Student: The target is RsmD, the 16S rRNA (guanine(966)-N(2))-methyltransferase of Sulfuriroseicoccus oceanibius. Its site spans a helical stretch, nearby loops and a strand, and the binder is a 67-residue minibinder.

Target: MRIISGTARGTRLKTPKGLVTRPTLDRVREALFSKIGGLLPDASVLDLFAGSGALGIEALSRGAAKATFVEVSKEALAVIRDNLEKTKLKERANVVPSAVDPFLKNERGTFDVIFADPPYLREETGEDWATRLLEKTTLPQRLKEGGVFVLETQADYRMHLPAHWELLDERAYGKTRLWYLVPANR

Starting design: QLLTLPEVEARFEVILKLIDNFDFRGAYQAFKALYPKAPPEYKVELARRALKAMEEGYEKQEEEKRQ

Folding the sequences together gives this model.
């Protein structure tokens, strides 16, 4: 996996060993950043299921002022820190060792862009992180006016959008779907 | 205070001109200033228009770099 564009373009990133979720494909990352790339200079960015940090690091490479990486896995946290050193982007990063729920409960800052690439729904566990995130009424409050929430799901995810979100766009890329959301305003 | 629809459209034209000049940072800053002042029922459509325009402008800049 490599950084696609910006100051760290071409830098190879480590991925966590073990059983973390599959990394976002290069073409999906390219399509994502083609759509939002204009928003990134001087932006504040949140990466809620940071994994290797690929999304947050790409945003930093493209000129984001700050990226916050939320990750609970010790192995993934070590990988994020290694990748930040390799890309020379550590000074603009905030690595937070936390699960997403406690983080969102305590966080009061706001962001221009929020990424979430949660584990896909698996029939064996029944866990549906995408739906849990969408139902959180505190998550829209973390977006700045004019900011965007970018959610990655499997392509066949059945979206039941809560009233506190509005859909700007969505697009499938093979087995993956990207959703671009803004808070509903009343 | 909320803007009227003609005032929103006038400001959106400025955003489009910034995008045409590949000033995406300036365009996004102008959008963030406009968005809270837009009539609530128009905000989502305005955001869709802005995101589409930014994407198209960004892709155009990338295409020109290949020339």

Tutor: All structures and outcomes here are computed, not measured. Initially, binder helix 2 runs from target G38 to the loops bearing target D112 and E145, while helix 3 covers target S34, K35 and L168. Residues not marked "target" are the binder's. Each trial starts from the incumbent, the best design so far.

Student: In trial 1, is binding worse or better with F24Y+F31M?

Tutor: Far worse, by prediction. In helix 2, Y24 meets target G38 as F24 does, but M31 gives up the ring's contact with target G146. Y28 also loses its hydrogen bond to that glycine's backbone. Either replacement could be responsible.

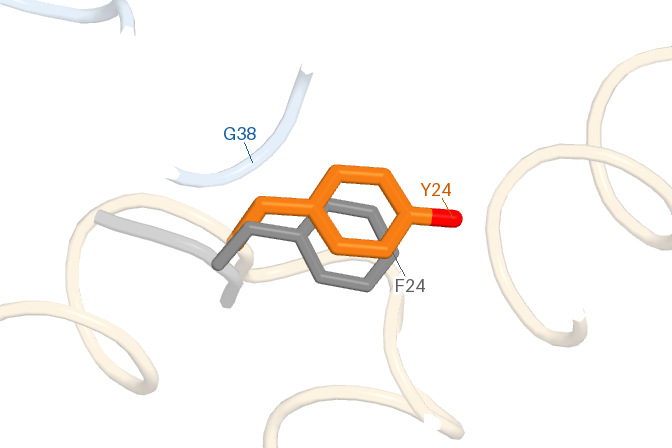
F24Y beside target G38, with the old side chain gray, the new one orange and target residues blue. Each close-up shows one of several predicted models, with close polar atoms joined by dashes; the text goes by what most predictions agree on, which may be fewer bonds.

Student: Should I expect K32L+E59I to leave binding intact in trial 2, or change it?

Tutor: Expect a change for the better, making this the incumbent. Position 32 trades a salt bridge with target D112 for packing against target G146. In helix 3, position 59 trades a hydrogen bond to target S34 for nonpolar contact. Y35 also reaches target V182, and K43 pairs with target E145. Burying surface may be worth more than the lost polar links.

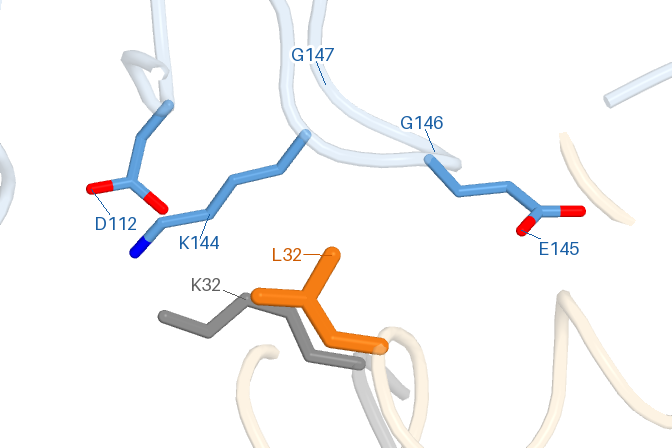
K32L among target D112, E145 and G146.

Student: Assuming trial 3's Y28L+F31D+I59L were built, would it beat the incumbent?

Tutor: Probably not; it is predicted to fall far short, with no reliable placement. Leucine cannot supply Y28's hydrogen bond to target D112, and D31 would bring negative charge toward acidic loops. Both are inferences from the incumbent's structure.

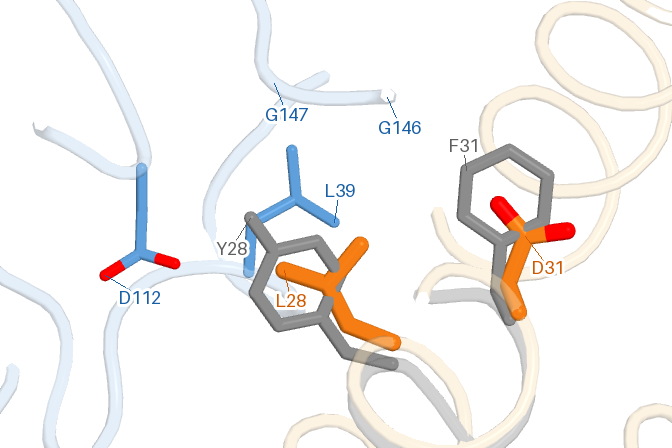
Y28L+F31D overlaid on the incumbent's pose, near target L39, D112 and G146.

Student: Does L16E+P36A, trial 4, weaken or strengthen the association?

Tutor: Neither, as modelled, so the incumbent stays. Position 16 in helix 1 has no lasting target contact either way. A36 only grazes target E145, where proline rests, and Y35 leaves target V182. Those contacts seem dispensable.

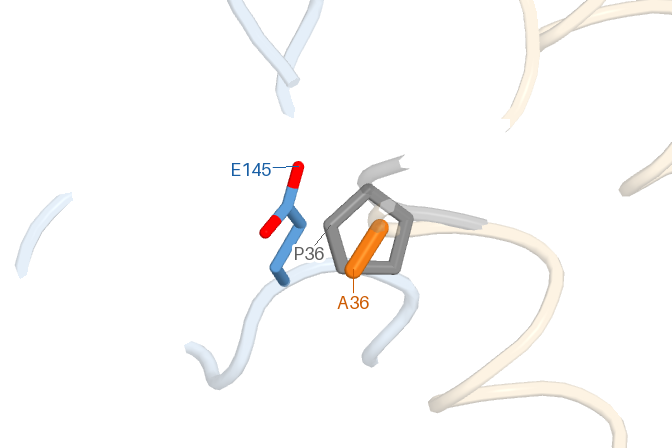
P36A beside target E145.

Student: Does R25Y+R48Y+L51V weaken binding in trial 5?

Tutor: Yes, greatly, in the prediction, and its position is uncertain. The replacements remove the arginines that pair with target D42 and hydrogen-bond to target L167's backbone, and shorten the leucine lying against target K35 and L168. Their costs cannot be separated.

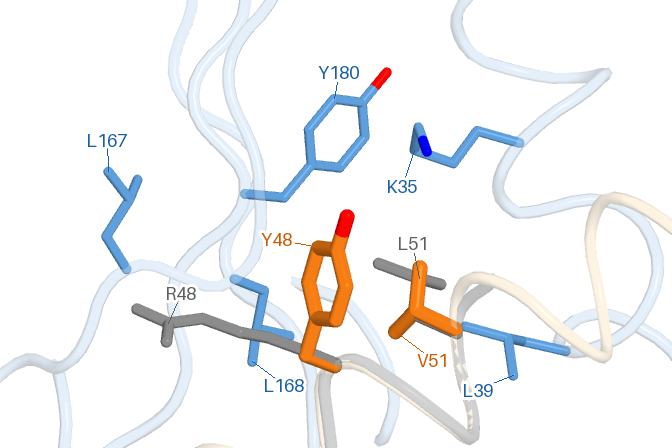
R48Y+L51V overlaid on the incumbent's pose, near target K35, L167 and L168.

Student: Is trial 6, R48Y+Y58N, worse or better at binding?

Tutor: Predicted to be far worse. Y48 exchanges the hydrogen bond to target L167 for contact with target L168 and D169. Along helix 3, Y58 covers target S34, G37 and G38 and hydrogen-bonds to target R62, whereas N58 hardly reaches. Glycines leave backbone exposed, which plausibly suits a broad ring.

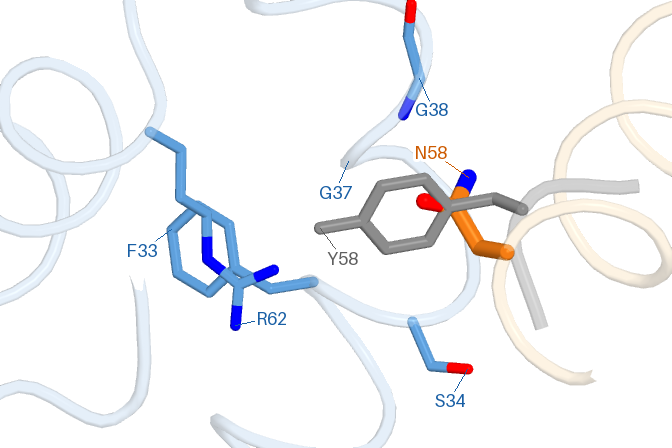
Y58N facing target S34, G37, G38 and R62.

Student: Should I expect trial 7's F24Y+L32K+L51K to change binding?

Tutor: Yes, expect it to be much worse, with no dependable pose. K32 merely restores the starting residue. K51, however, would put positive charge beside target K35, and F24Y appears in an earlier loss, so both are suspects.

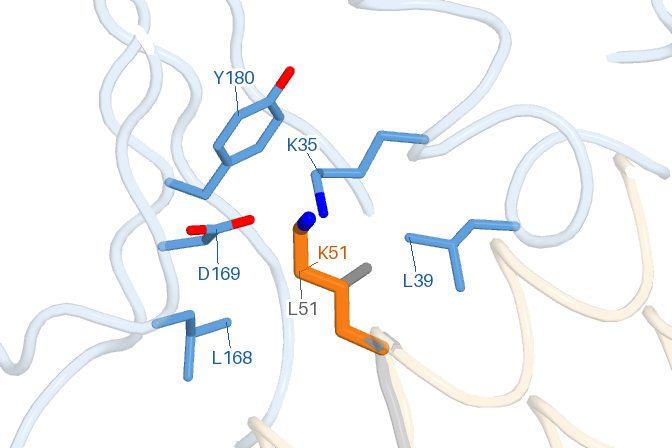
L51K overlaid on the incumbent's pose, near target K35, L39 and L168.

Student: Would L32M+L51Q+Y58N, if built, beat the incumbent in trial 8?

Tutor: Probably not; predicted binding falls far short, and no convincing arrangement emerges. Polar amides replace both the leucine against target L168 and the ring over the target glycines, which likely strips helix 3 of much of its packing.

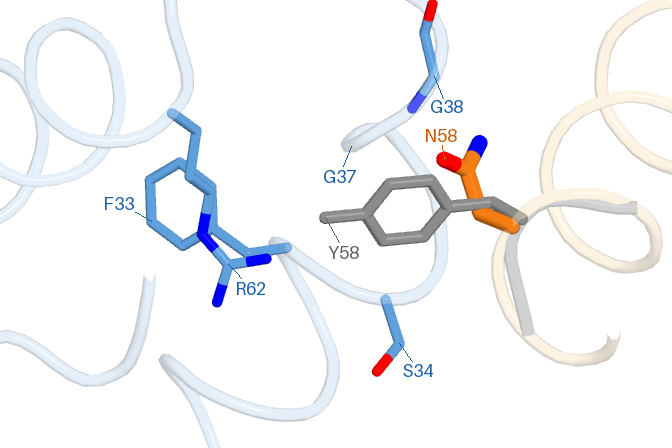
Y58N overlaid on the incumbent's pose, near target G37, G38 and R62.

Student: In trial 9, does R25K+L32E weaken or strengthen the association?

Tutor: It weakens the predicted association. K25 preserves the salt bridge to target D42, but E32 abandons leucine's packing against target G146 and sits near target D112, where the acids presumably repel. K43's pairing with target E145 also disappears.

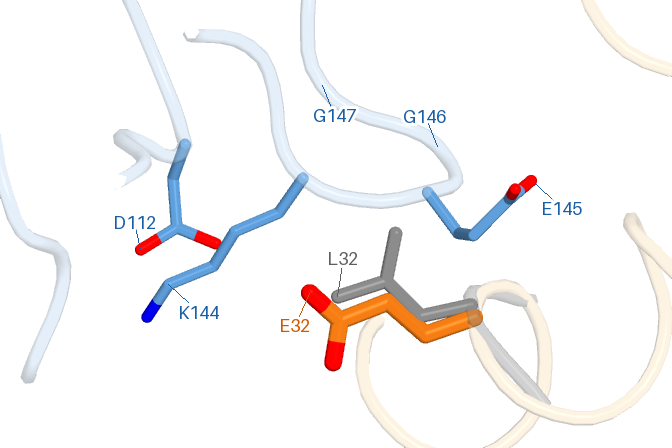
L32E near target D112, E145 and G146.

Student: Does trial 10's F24N+P36Y+E55V weaken binding?

Tutor: Yes, it is predicted to. The binder shifts, with N24 still on target G38 and Y36 reaching target V182 and P183. V55 touches target K35 but cannot keep glutamate's salt bridge. R25 leaves target D42 for other partners, and Y28 loses its hydrogen bond to target D112. The new contacts apparently fail to compensate.

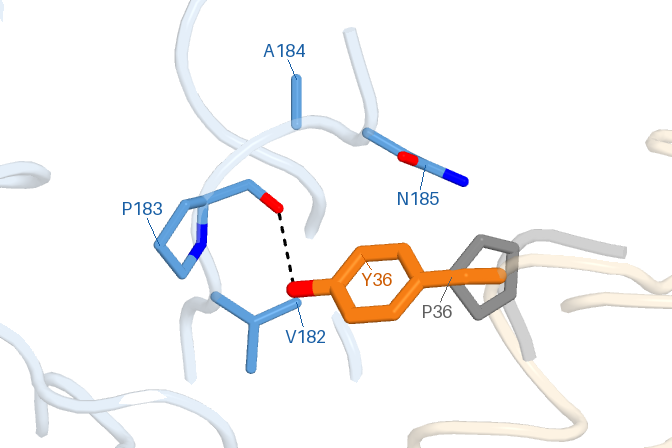
P36Y near target V182 and P183, with the old binder overlaid on the new pose.

Student: Is binding worse or better with L32E+I59H, trial 11?

Tutor: Far worse, as computed. E32 again faces the like charge of target D112, while neither H59 nor Y58 retains contact with target S34. Disturbing both helices may explain the size of the drop.

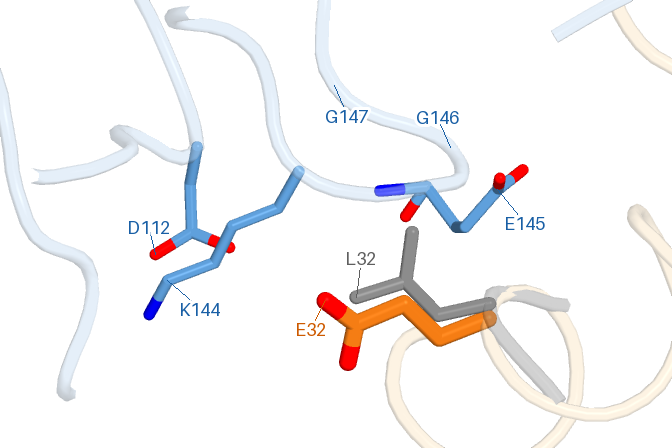
L32E beside target D112 and the loop around target G146.

Student: Should I expect R25K+V44K+E55Y to leave binding intact in trial 12?

Tutor: No, expect a large change for the worse, without a trustworthy placement. Y55 cannot form a salt bridge with target K35, and K44 replaces a compact valine against target E166. Lysine might seem suited to that acid, so the cause remains unclear.

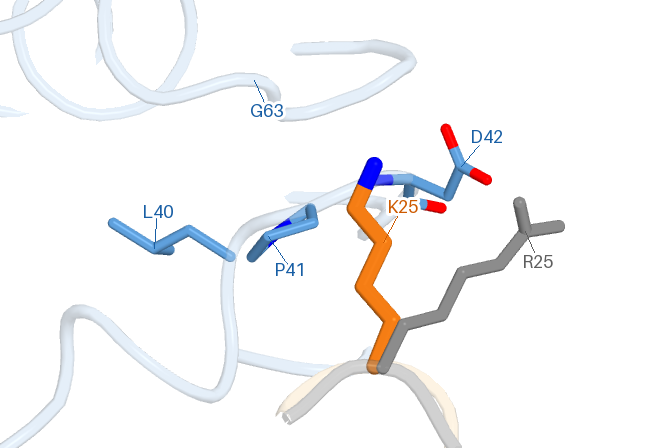
R25K overlaid on the incumbent's pose, near target P41 and D42.

Student: If trial 13's R25K+L32K were built, would it beat the incumbent?

Tutor: Probably not; they are predicted to be even, and the incumbent stays. K25 keeps the pairing with target D42, and K32 trades packing for a salt bridge to target D112. Only position 32 differs from trial 9, which points to glutamate as the problem there.

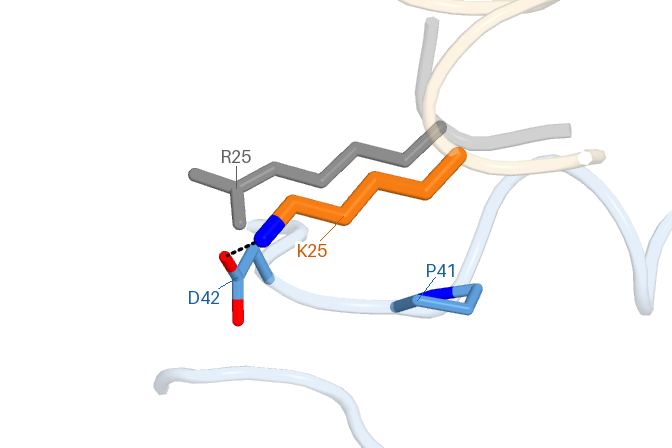
R25K beside target P41 and D42.

Student: Does P36K+A47G+R48H weaken or strengthen the association in trial 14?

Tutor: It strengthens it, by prediction, and becomes the incumbent. K36 turns proline's simple contact with target E145 into a salt bridge and hydrogen-bonds to target R186's backbone. H48 bonds to target D169 instead of target L167, while G47, like alanine, only brushes target L168. The binder shifts: R25 leaves target D42 for the backbone of target L39 and P41, and Y28 loses target D112 but gains target L168. No replacement can claim the gain alone.

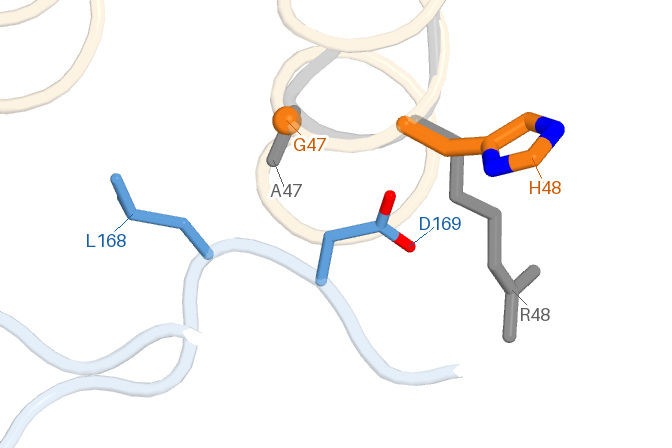
A47G+R48H near target L168 and D169, with the old binder overlaid on the new pose.

Student: Does L51V+Y58T weaken binding in trial 15?

Tutor: Yes, the predicted loss is large. V51 keeps target K35 and D169 but misses target Y180. T58 hydrogen-bonds to target S34's backbone, yet loses target G37, G38 and R62. Both side chains seem too short.

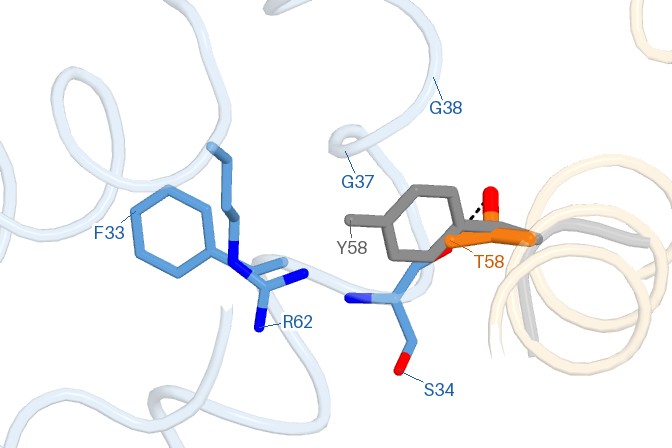
Y58T facing target S34, G37, G38 and R62.

Student: For trial 16, is binding worse or better with F31S+L51M?

Tutor: Neither; it is modelled as about unchanged, so these are not carried forward. S31 loses phenylalanine's contact with target L168. M51 picks up that residue in place of target K35 and retains target D169 and Y180, suggesting that another long nonpolar side chain can serve.

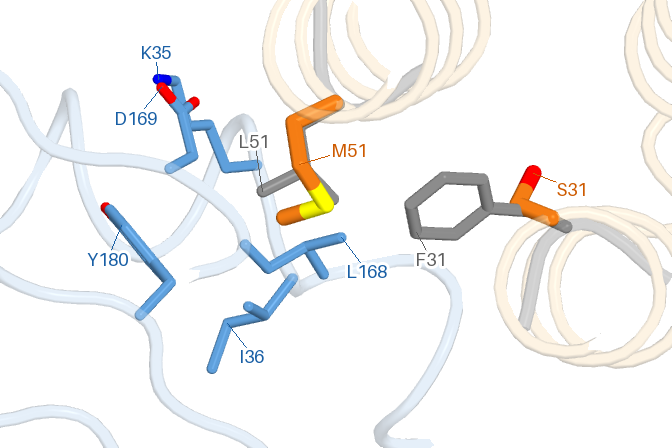
F31S+L51M near target K35, L168, D169 and Y180.

Student: Should I expect Y28I+K43R+L51D to leave binding intact in trial 17, or change it?

Tutor: Expect a change much for the worse, with no credible pose. Isoleucine lacks Y28's ring, which lies against target L39, G146 and L168, and its hydroxyl for bonding to target G147. D51 would put an acid beside target D169. Either could hurt, whereas R43 keeps the charge that pairs with target E166.

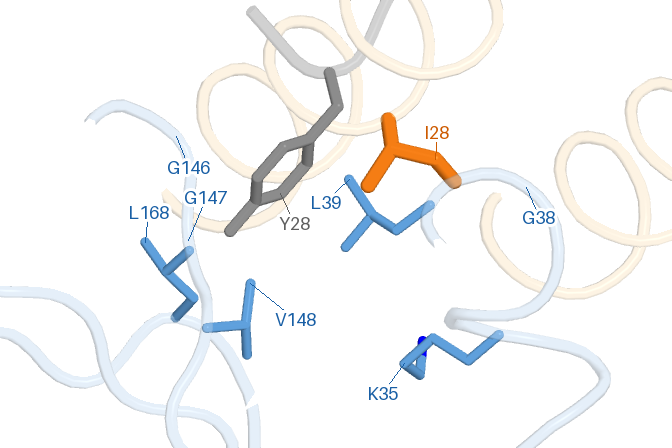
Y28I overlaid on the incumbent's pose, near target L39, G146, G147 and L168.

Student: Which design is best overall?

Tutor: The one carrying K32L+P36K+A47G+R48H+E59I. It is predicted to bind better than the start, with a confidently modelled interface.

Final design: QLLTLPEVEARFEVILKLIDNFDFRGAYQAFLALYKKAPPEYKVELGHRALKAMEEGYIKQEEEKRQ

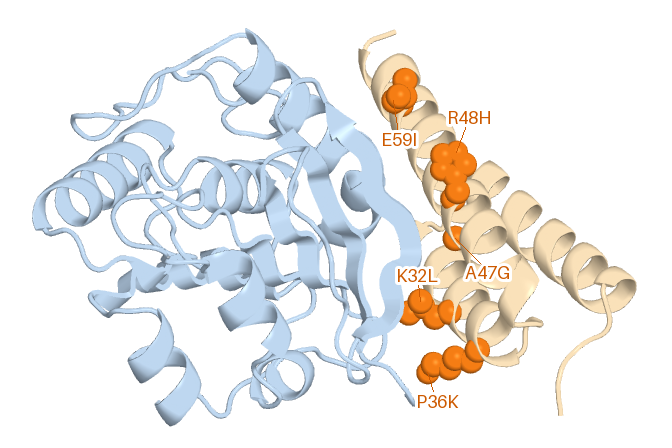
The final complex, with the target pale blue, the binder pale orange and side chains that differ from the start as orange spheres.

Student: What does this target want from a binder?

Tutor: The predictions favor aromatic rings over its glycines: F24 on target G38, Y28 by target G146, and Y58 across target G37 and G38, bonding to target R62. They favor leucine or methionine at 51, reaching target Y180, with nonpolar L32 and I59 on either side, although lysine also serves at 32. Around this packing, the best design meets target E145, E166 and D169 with K36, K43 and H48.

They disfavor an acid at 32, near target D112. Every variant that removes the ring at 24, 28 or 58, makes 51 short or polar, or replaces E55 also fares worse, though always alongside other replacements, so those warnings are less certain.